The target is an Fe-S cluster protein from the bacterial candidate phyla, or possibly one domain of it: MAILSADVYKEMILDLYKNPLHRGVLDPCDVWHRDGSMFCGDDITIFIRFGKGKIIEDISHSGHGCAISQAAVSLLTEHVKKKTKDDALHITNEQMVAMLGIPISPARMGCALLGLKALRGALEKET

The starting binder is a nanobody of 112 residues: EVQLVESGGGLVQAGGSLRLSCVASGITISNKIMAWYRQPPGNERDWVATILRRRTYYADSVKGRFTVSRDNAKNTLYLQMNSLEPEDTATYYCWDRSDNIWGQGTLVTVSS

Predicted structure:
Amino acid sequence: MAILSADVYKEMILDLYKNPLHRGVLDPCDVWHRDGSMFCGDDITIFIRFGKGKIIEDISHSGHGCAISQAAVSLLTEHVKKKTKDDALHITNEQMVAMLGIPISPARMGCALLGLKALRGALEKET
Amino acid sequence: EVQLVESGGGLVQAGGSLRLSCVASGITISNKIMAWYRQPPGNERDWVATILRRRTYYADSVKGRFTVSRDNAKNTLYLQMNSLEPEDTATYYCWDRSDNIWGQGTLVTVSS
């Protein structure tokens, strides 16, 4: 894995913070889950509608947070749209951090992974 | 087998243009974060451009001269390079950032 300069990716992170992908409430949806960070006050809700074969047919997010958490959930929701539930459940913490493309300090790790935590929570509600 | 294969490199005079192609097989790139990087001789890989859906981002050194795009029907990523300068000489790599897959690279040499 190549670790790339933070300056290179700041533009994308700031753009996704200002202009998120998949932002909004999805209604109707099959499952949703909200998660929050006790330390930074961020929260993210993930909404999912499934299609045939447990494909994530549509996905959205809402909530508030820092640029890292909001950019991360934009990238994550774009990545998992049209994947199966099982494929989405196999996304690792390392893969989520790699999508951001910048070094993530231990203090920021909770922000970087909040969307993934919310996604996992929503996927576990699928029956 | 998943592969990214770059092509279109070669020798070009300063001021000229080239279009690089990166053909993907084994994956669909339409919803991926895709990027171009370049490695000048004896140097580290430098970021050139990134595409996320229809959003594009460029290194300052190439803004206004290079354009990244993709053709979903051909599963191909492109880099249009205009107004080439000798400092653009490098091996250019295609990168599927979403899946962390690199191509083998294509050499671009810009002569004065």

Both chains are numbered sequentially, without an antibody numbering scheme. Every structure and binding outcome here comes from computation rather than experiment.

The nanobody's CDR2 loop lies along the target's Glu11 to Leu21, with Arg55 and Tyr57 meeting target Asp15, and Arg53 reaching across to target Glu78. From CDR1, Ile33 rests on target Leu75, while in CDR3, Arg97 contacts target Tyr9. Framework residues Tyr37 and Trp47 cover the target's Leu4 and Val8. Each round mutates the reference, the best design so far, and is compared with it.

Round 1 combines p.Asn31His, p.Tyr57Leu and p.Ser98Thr. Asn31 grazes target Glu78 and Lys81, and Ser98 grazes target His79. Tyr57 packs against the target's Glu11, Met12 and Asp15 and hydrogen-bonds to Asp15. The variant is predicted to bind much more weakly and has no reliable pose. Leucine cannot make that hydrogen bond, a plausible cause, although three simultaneous mutations prevent a firm assignment.

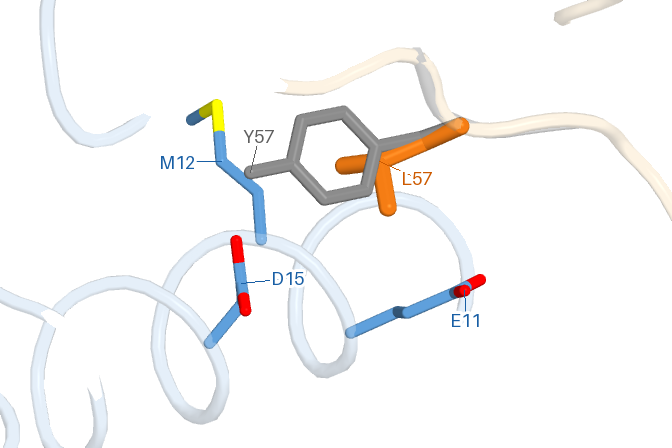
p.Tyr57Leu overlaid on the reference pose near target Glu11, Met12 and Asp15, with the old side chain gray, the new one orange and target residues blue. The close-ups each come from a single predicted structure, whose polar contacts are dashed; the description keeps to bonds found in a majority of the models.

Round 2 makes p.Arg53Tyr, p.Tyr57Ile and p.Tyr58Thr, all in CDR2. Arg53 lies against target Leu21 and forms a salt bridge with Glu78, Tyr57 holds target Asp15, and Tyr58 brushes target Glu11. Predicted binding is far weaker, with no dependable placement. Removing two polar links to acidic residues together may be responsible.

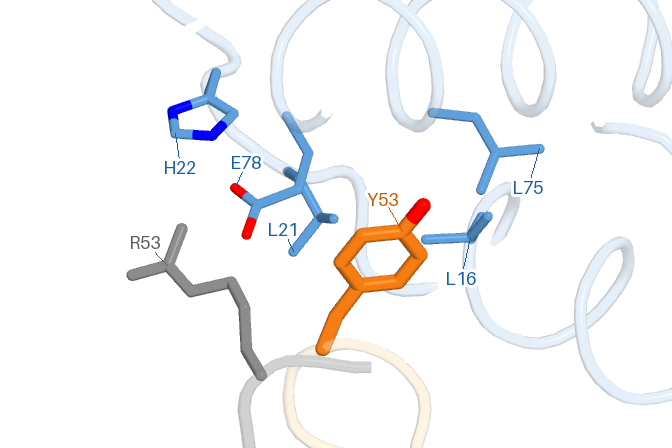
p.Arg53Tyr among target Leu16, Leu21, His22, Leu75 and Glu78.

Round 3 tests p.Arg97Met in CDR3. The arginine packs against target Tyr9 and hydrogen-bonds to it and to the backbone of target Ala98 and Met99. The variant is predicted to bind more tightly and becomes the reference. Met97 packs against target Met99, and the pose shifts: the binder's Ser98 backbone gains a hydrogen bond to target His79, while Arg53 loses its packing on target Glu78. Burying a charge costs solvation, so a nonpolar side chain may suit this spot despite the lost hydrogen bonds.

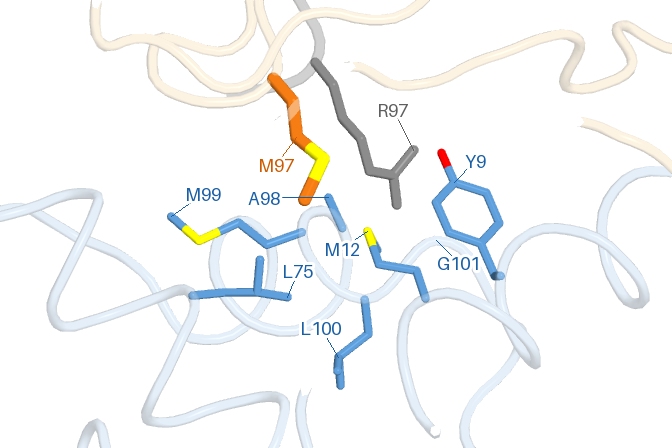
p.Arg97Met near target Tyr9, Met12, Ala98 and Met99.

Round 4 tries p.Lys32Gln in CDR1, where the lysine now has no consistent target contact. Predicted binding is essentially unchanged, and the reference stays. Glutamine finds no lasting partner either, which probably explains the indifference, although Ser98 loses its backbone bond to target His79.

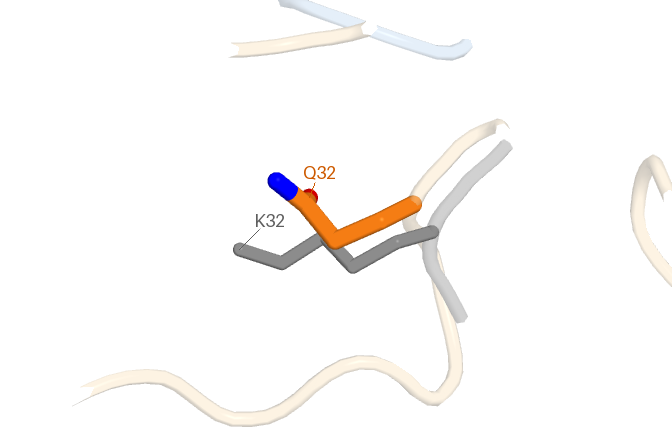
p.Lys32Gln, with no target residue close enough to draw.

Round 5 introduces p.Arg55Phe. Arg55 forms a salt bridge with target Asp15 and a hydrogen bond to the backbone of target Asn19. The variant is predicted to bind much worse and has no trustworthy pose. Phenylalanine offers neither charge nor hydrogen-bond donors, so this single mutation suggests that those polar links help anchor CDR2.

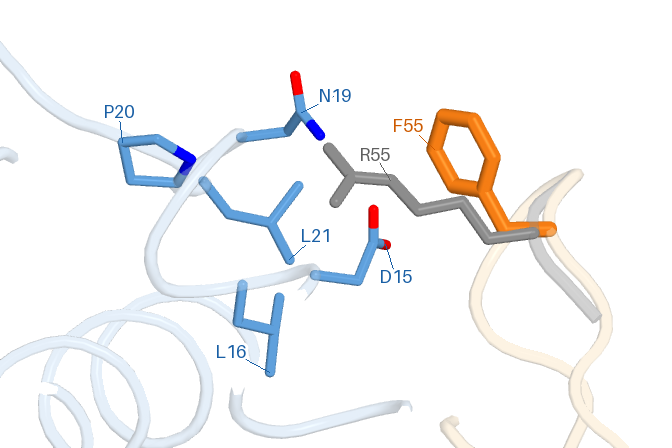
p.Arg55Phe overlaid on the reference pose near target Asp15, Asn19 and Leu21.

Round 6 makes p.Tyr57Arg, replacing the ring that lies across target Glu11, Met12 and Asp15. Predicted binding is much weaker, and the placement becomes uncertain. A positive charge looks attractive beside two acids, but flexible arginine probably cannot reproduce the ring's packing and the position of its hydroxyl.

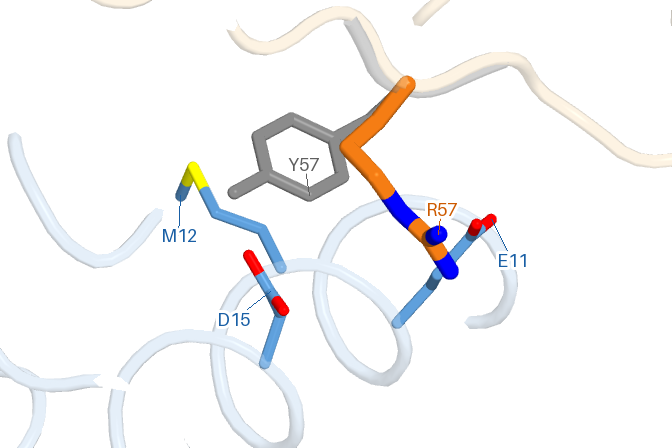
p.Tyr57Arg overlaid on the reference pose beside target Glu11, Met12 and Asp15.

Round 7 combines p.Asn31His, p.Lys32Gln and p.Leu52Val. Asn31 skims target Glu78, Lys32 has no regular partner, and Leu52 packs against target Leu16 and Leu21. The variant is predicted to bind about as well as the reference, which is kept. His31 hydrogen-bonds to target Glu78, Gln32 grazes target His79 and Lys83, and Val52 packs on target Leu75. Ile33, Arg53 and Ser98 also gain packing. Losing the two leucine contacts may offset these gains.

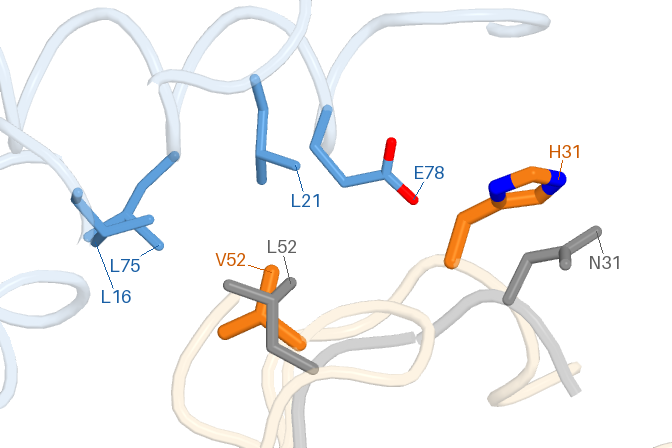
p.Leu52Val and p.Asn31His with target Leu16, Leu21, Leu75 and Glu78.

Round 8 brings p.Thr50Val, p.Arg55Lys and p.Ser98Asp. Thr50 lightly contacts target Met12, Arg55 links target Asp15 and Asn19, and the Ser98 backbone bonds to target His79. The variant is predicted to bind far more weakly, without a credible pose. Lysine keeps the charge but lacks arginine's spread of donors, which may matter, though the other mutations could contribute.

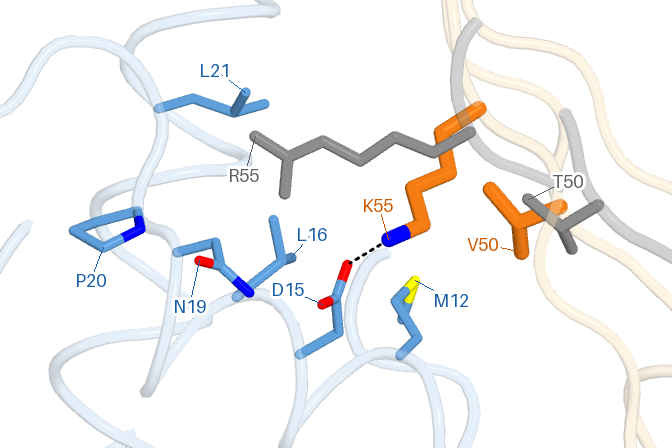
p.Arg55Lys and p.Thr50Val near target Met12, Asp15 and Asn19.

Round 9 makes p.Arg55His, p.Tyr57Phe and p.Tyr58Met. The first two residues both bond to target Asp15, while Tyr58 just reaches target Glu11. Predicted binding is much weaker, and no pose is well supported. Histidine is short and mostly neutral, and phenylalanine has no hydroxyl, so Asp15 may lose both partners.

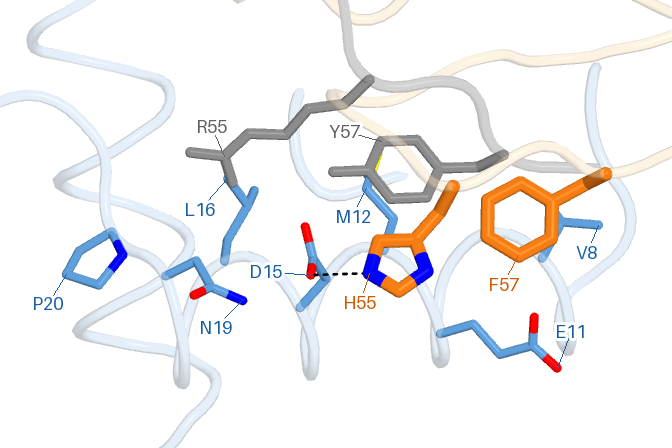
p.Tyr57Phe and p.Arg55His near target Glu11, Met12, Asp15 and Asn19.

Round 10 tests p.Thr50Asn, p.Leu52Glu and p.Tyr58Met. Thr50 and Tyr58 sit at the edges of target Met12 and Glu11, respectively, and Leu52 rests on target Leu16 and Leu21. The variant is predicted to bind far worse and cannot be placed reliably. A carboxylate among leucines is the likeliest culprit, though it is not tested alone.

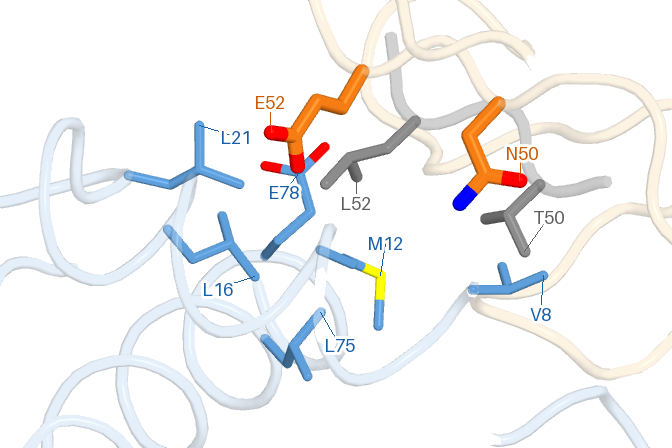
p.Leu52Glu and p.Thr50Asn near target Met12, Leu16, Leu21 and Leu75.

Round 11 applies p.Tyr57Thr to the residue spanning target Glu11, Met12 and Asp15. Predicted binding is far weaker, with the pose unresolved. Threonine has a hydroxyl, but probably holds it too near the backbone to reach Asp15, and it offers little packing surface.

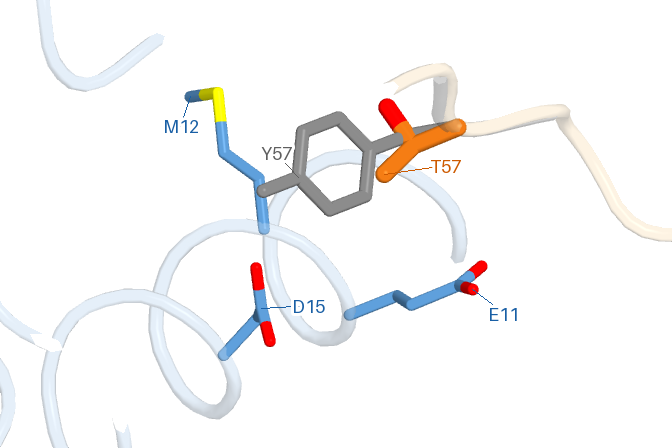
p.Tyr57Thr overlaid on the reference pose by target Glu11, Met12 and Asp15.

Round 12 makes p.Tyr57Phe alone, removing only the hydroxyl from the side chain that bonds to target Asp15. The variant is predicted to bind more weakly, and its pose is uncertain. The loss is smaller than with arginine or threonine, suggesting that ring and hydroxyl each contribute.

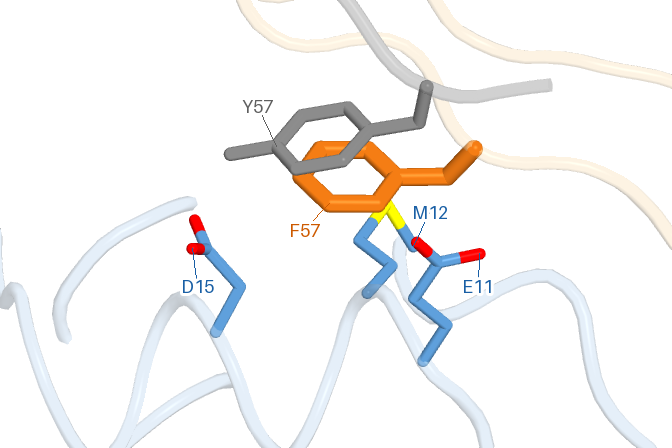
p.Tyr57Phe beside target Glu11, Met12 and Asp15.

Round 13 combines p.Leu52Arg, p.Arg53Trp and p.Tyr57Lys. Leu52 and Arg53 both touch target Leu21, Arg53 pairs with target Glu78, and Tyr57 bonds to target Asp15. The variant is predicted to bind much worse, with no convincing pose. Charge on the leucine patch, a missing salt bridge and the absent tyrosine could each contribute.

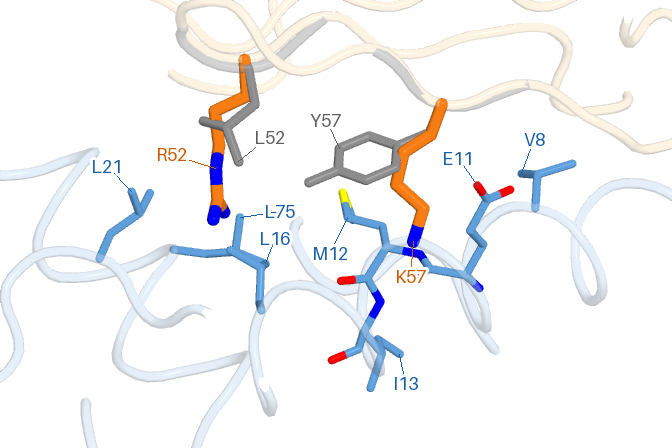
p.Leu52Arg and p.Tyr57Lys overlaid on the reference pose near target Glu11, Met12, Leu16 and Leu21.

Round 14 introduces p.Asn31Gly, p.Arg55Asp and p.Asp99Asn. Asn31 grazes target Glu78, while the binder's Arg55 and Asp99 form salt bridges with target Asp15 and Lys83, respectively. Predicted binding is much weaker, and the complex has no reliable arrangement. Neither bridge can survive these substitutions, and Asp55 would probably repel target Asp15.

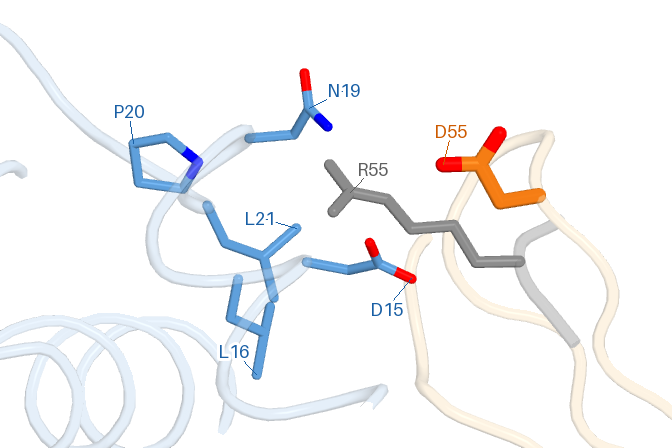
p.Arg55Asp near target Asp15, Leu16, Asn19 and Leu21.

Round 15 makes p.Ser30Thr, p.Ile33Gln and p.Met97Val. Ser30 has no persistent contact, Ile33 only brushes target Leu75, and Met97 packs against target Met99. The variant is predicted to bind better and becomes the reference. Gln33 packs on target Met99 and hydrogen-bonds to its backbone, Val97 grazes target Ala98 and Met99, and Thr30 stays free. Leu52 and Arg53 gain packing, but Tyr57 leaves target Glu11, Ser98 loses its backbone bond to target His79, and Lys32 approaches the like charge of target Lys83. The smaller valine may make room for glutamine, though their effects cannot be separated.

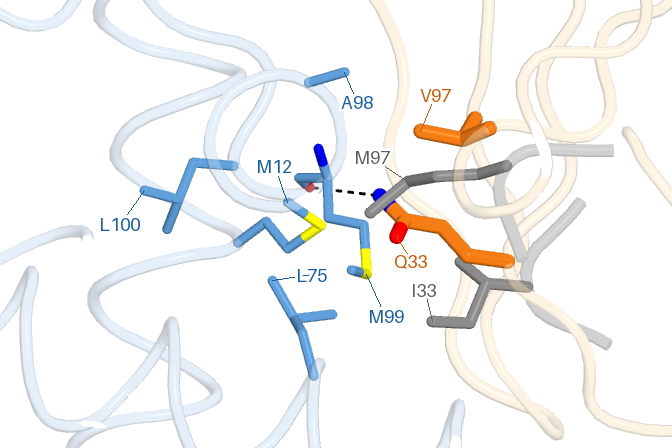
p.Ile33Gln and p.Met97Val near target Met12, Leu75, Ala98 and Met99.

Round 16 repeats p.Asn31His, p.Lys32Gln and p.Leu52Val on this reference. Asn31 skims target Glu78, Lys32 sits near target Lys83, and Leu52 touches target Leu16, Leu21 and Leu75. Predicted binding is stronger, and the variant becomes the reference. His31 hydrogen-bonds to target Glu78 and packs against it, Lys81 and Lys82. Gln32 hydrogen-bonds to target His79 and Lys83, and Val52 keeps target Leu75. Tyr57 regains target Glu11, while Arg53 loses its salt bridge and Ser98 loses some contacts. The same trio made no difference in round 7, perhaps because there was then no repulsion to relieve and the CDR1 contacts were looser.

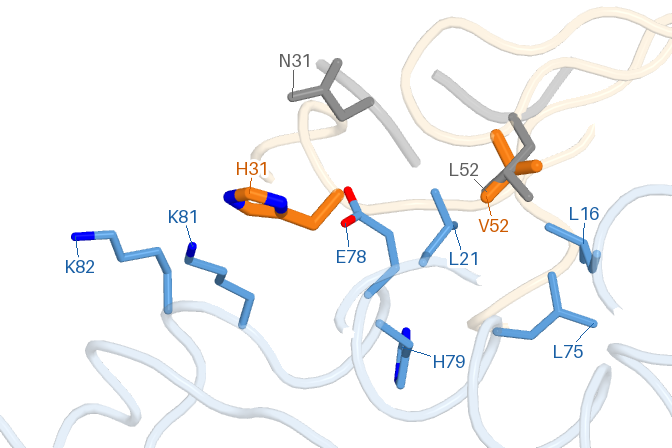
p.Leu52Val and p.Asn31His near target Leu75, Glu78, Lys81 and Lys82.

Round 17 combines p.Tyr57Thr, p.Val97Ile and p.Ser98Pro. Tyr57 spans target Glu11, Met12 and Asp15, and Val97 grazes target Tyr9, Ala98 and Met99. Ser98 packs on target His79 and bonds through its backbone to target Gln95. The variant is predicted to bind much more weakly. Thr57 retains only target Met12, and Ile97 makes just light contact. Pro98 keeps serine's contacts and adds target Met99, while Trp47 gains target Leu4. As round 11 suggests, losing the tyrosine probably outweighs the extra packing.

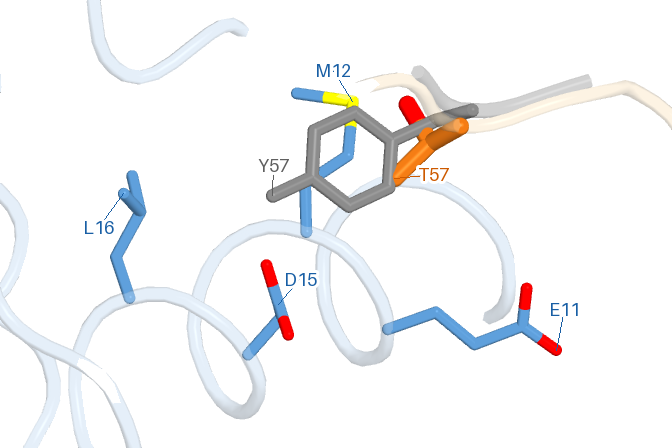
p.Tyr57Thr beside target Glu11, Met12, Asp15 and Leu16.

The best design is that of round 16, carrying p.Ser30Thr, p.Asn31His, p.Lys32Gln, p.Ile33Gln, p.Leu52Val and p.Arg97Val. It is predicted to bind far more tightly than the start, with a confidently modelled interface: EVQLVESGGGLVQAGGSLRLSCVASGITITHQQMAWYRQPPGNERDWVATIVRRRTYYADSVKGRFTVSRDNAKNTLYLQMNSLEPEDTATYYCWDVSDNIWGQGTLVTVSS

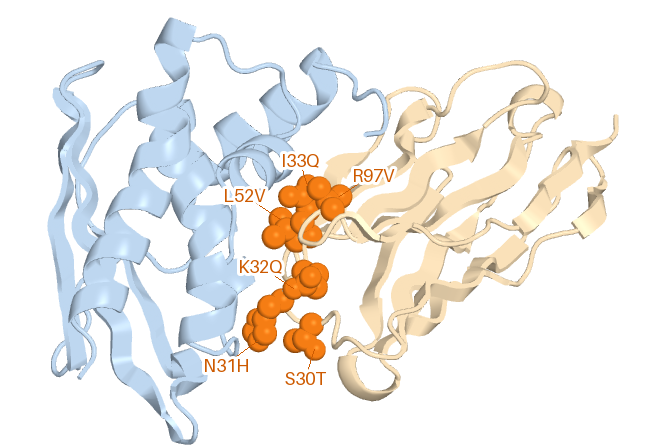
The final complex, with the target pale blue, the binder pale orange and side chains that differ from the start as orange spheres.

For this target, the predictions favor keeping Arg55 and Tyr57 as partners for target Asp15. Arginine also reaches the target's Asn19 backbone, and tyrosine lays its ring across the Glu11 to Asp15 stretch. Every variant replacing either is predicted to bind worse, even one with only the conservative p.Tyr57Phe.

They also favor an aliphatic residue at binder position 52, facing the target's leucines, and a nonpolar one at 97, beside target Met99. CDR1 appears to suit polar, largely neutral side chains: His31 for target Glu78, Gln32 for target His79 and Lys83, and Gln33 for target Tyr9 and the Met99 backbone. These preferences come from combined mutations and depend on their surroundings. Arg53 and the aromatic residues covering the target's N-terminal segment remain in contact, though none is tested alone.

The features to avoid, on these predictions, are any loss of the Asp15 partners, arginine at binder position 97 and, more tentatively, a charge at 52 or a lysine at 32 close to target Lys83.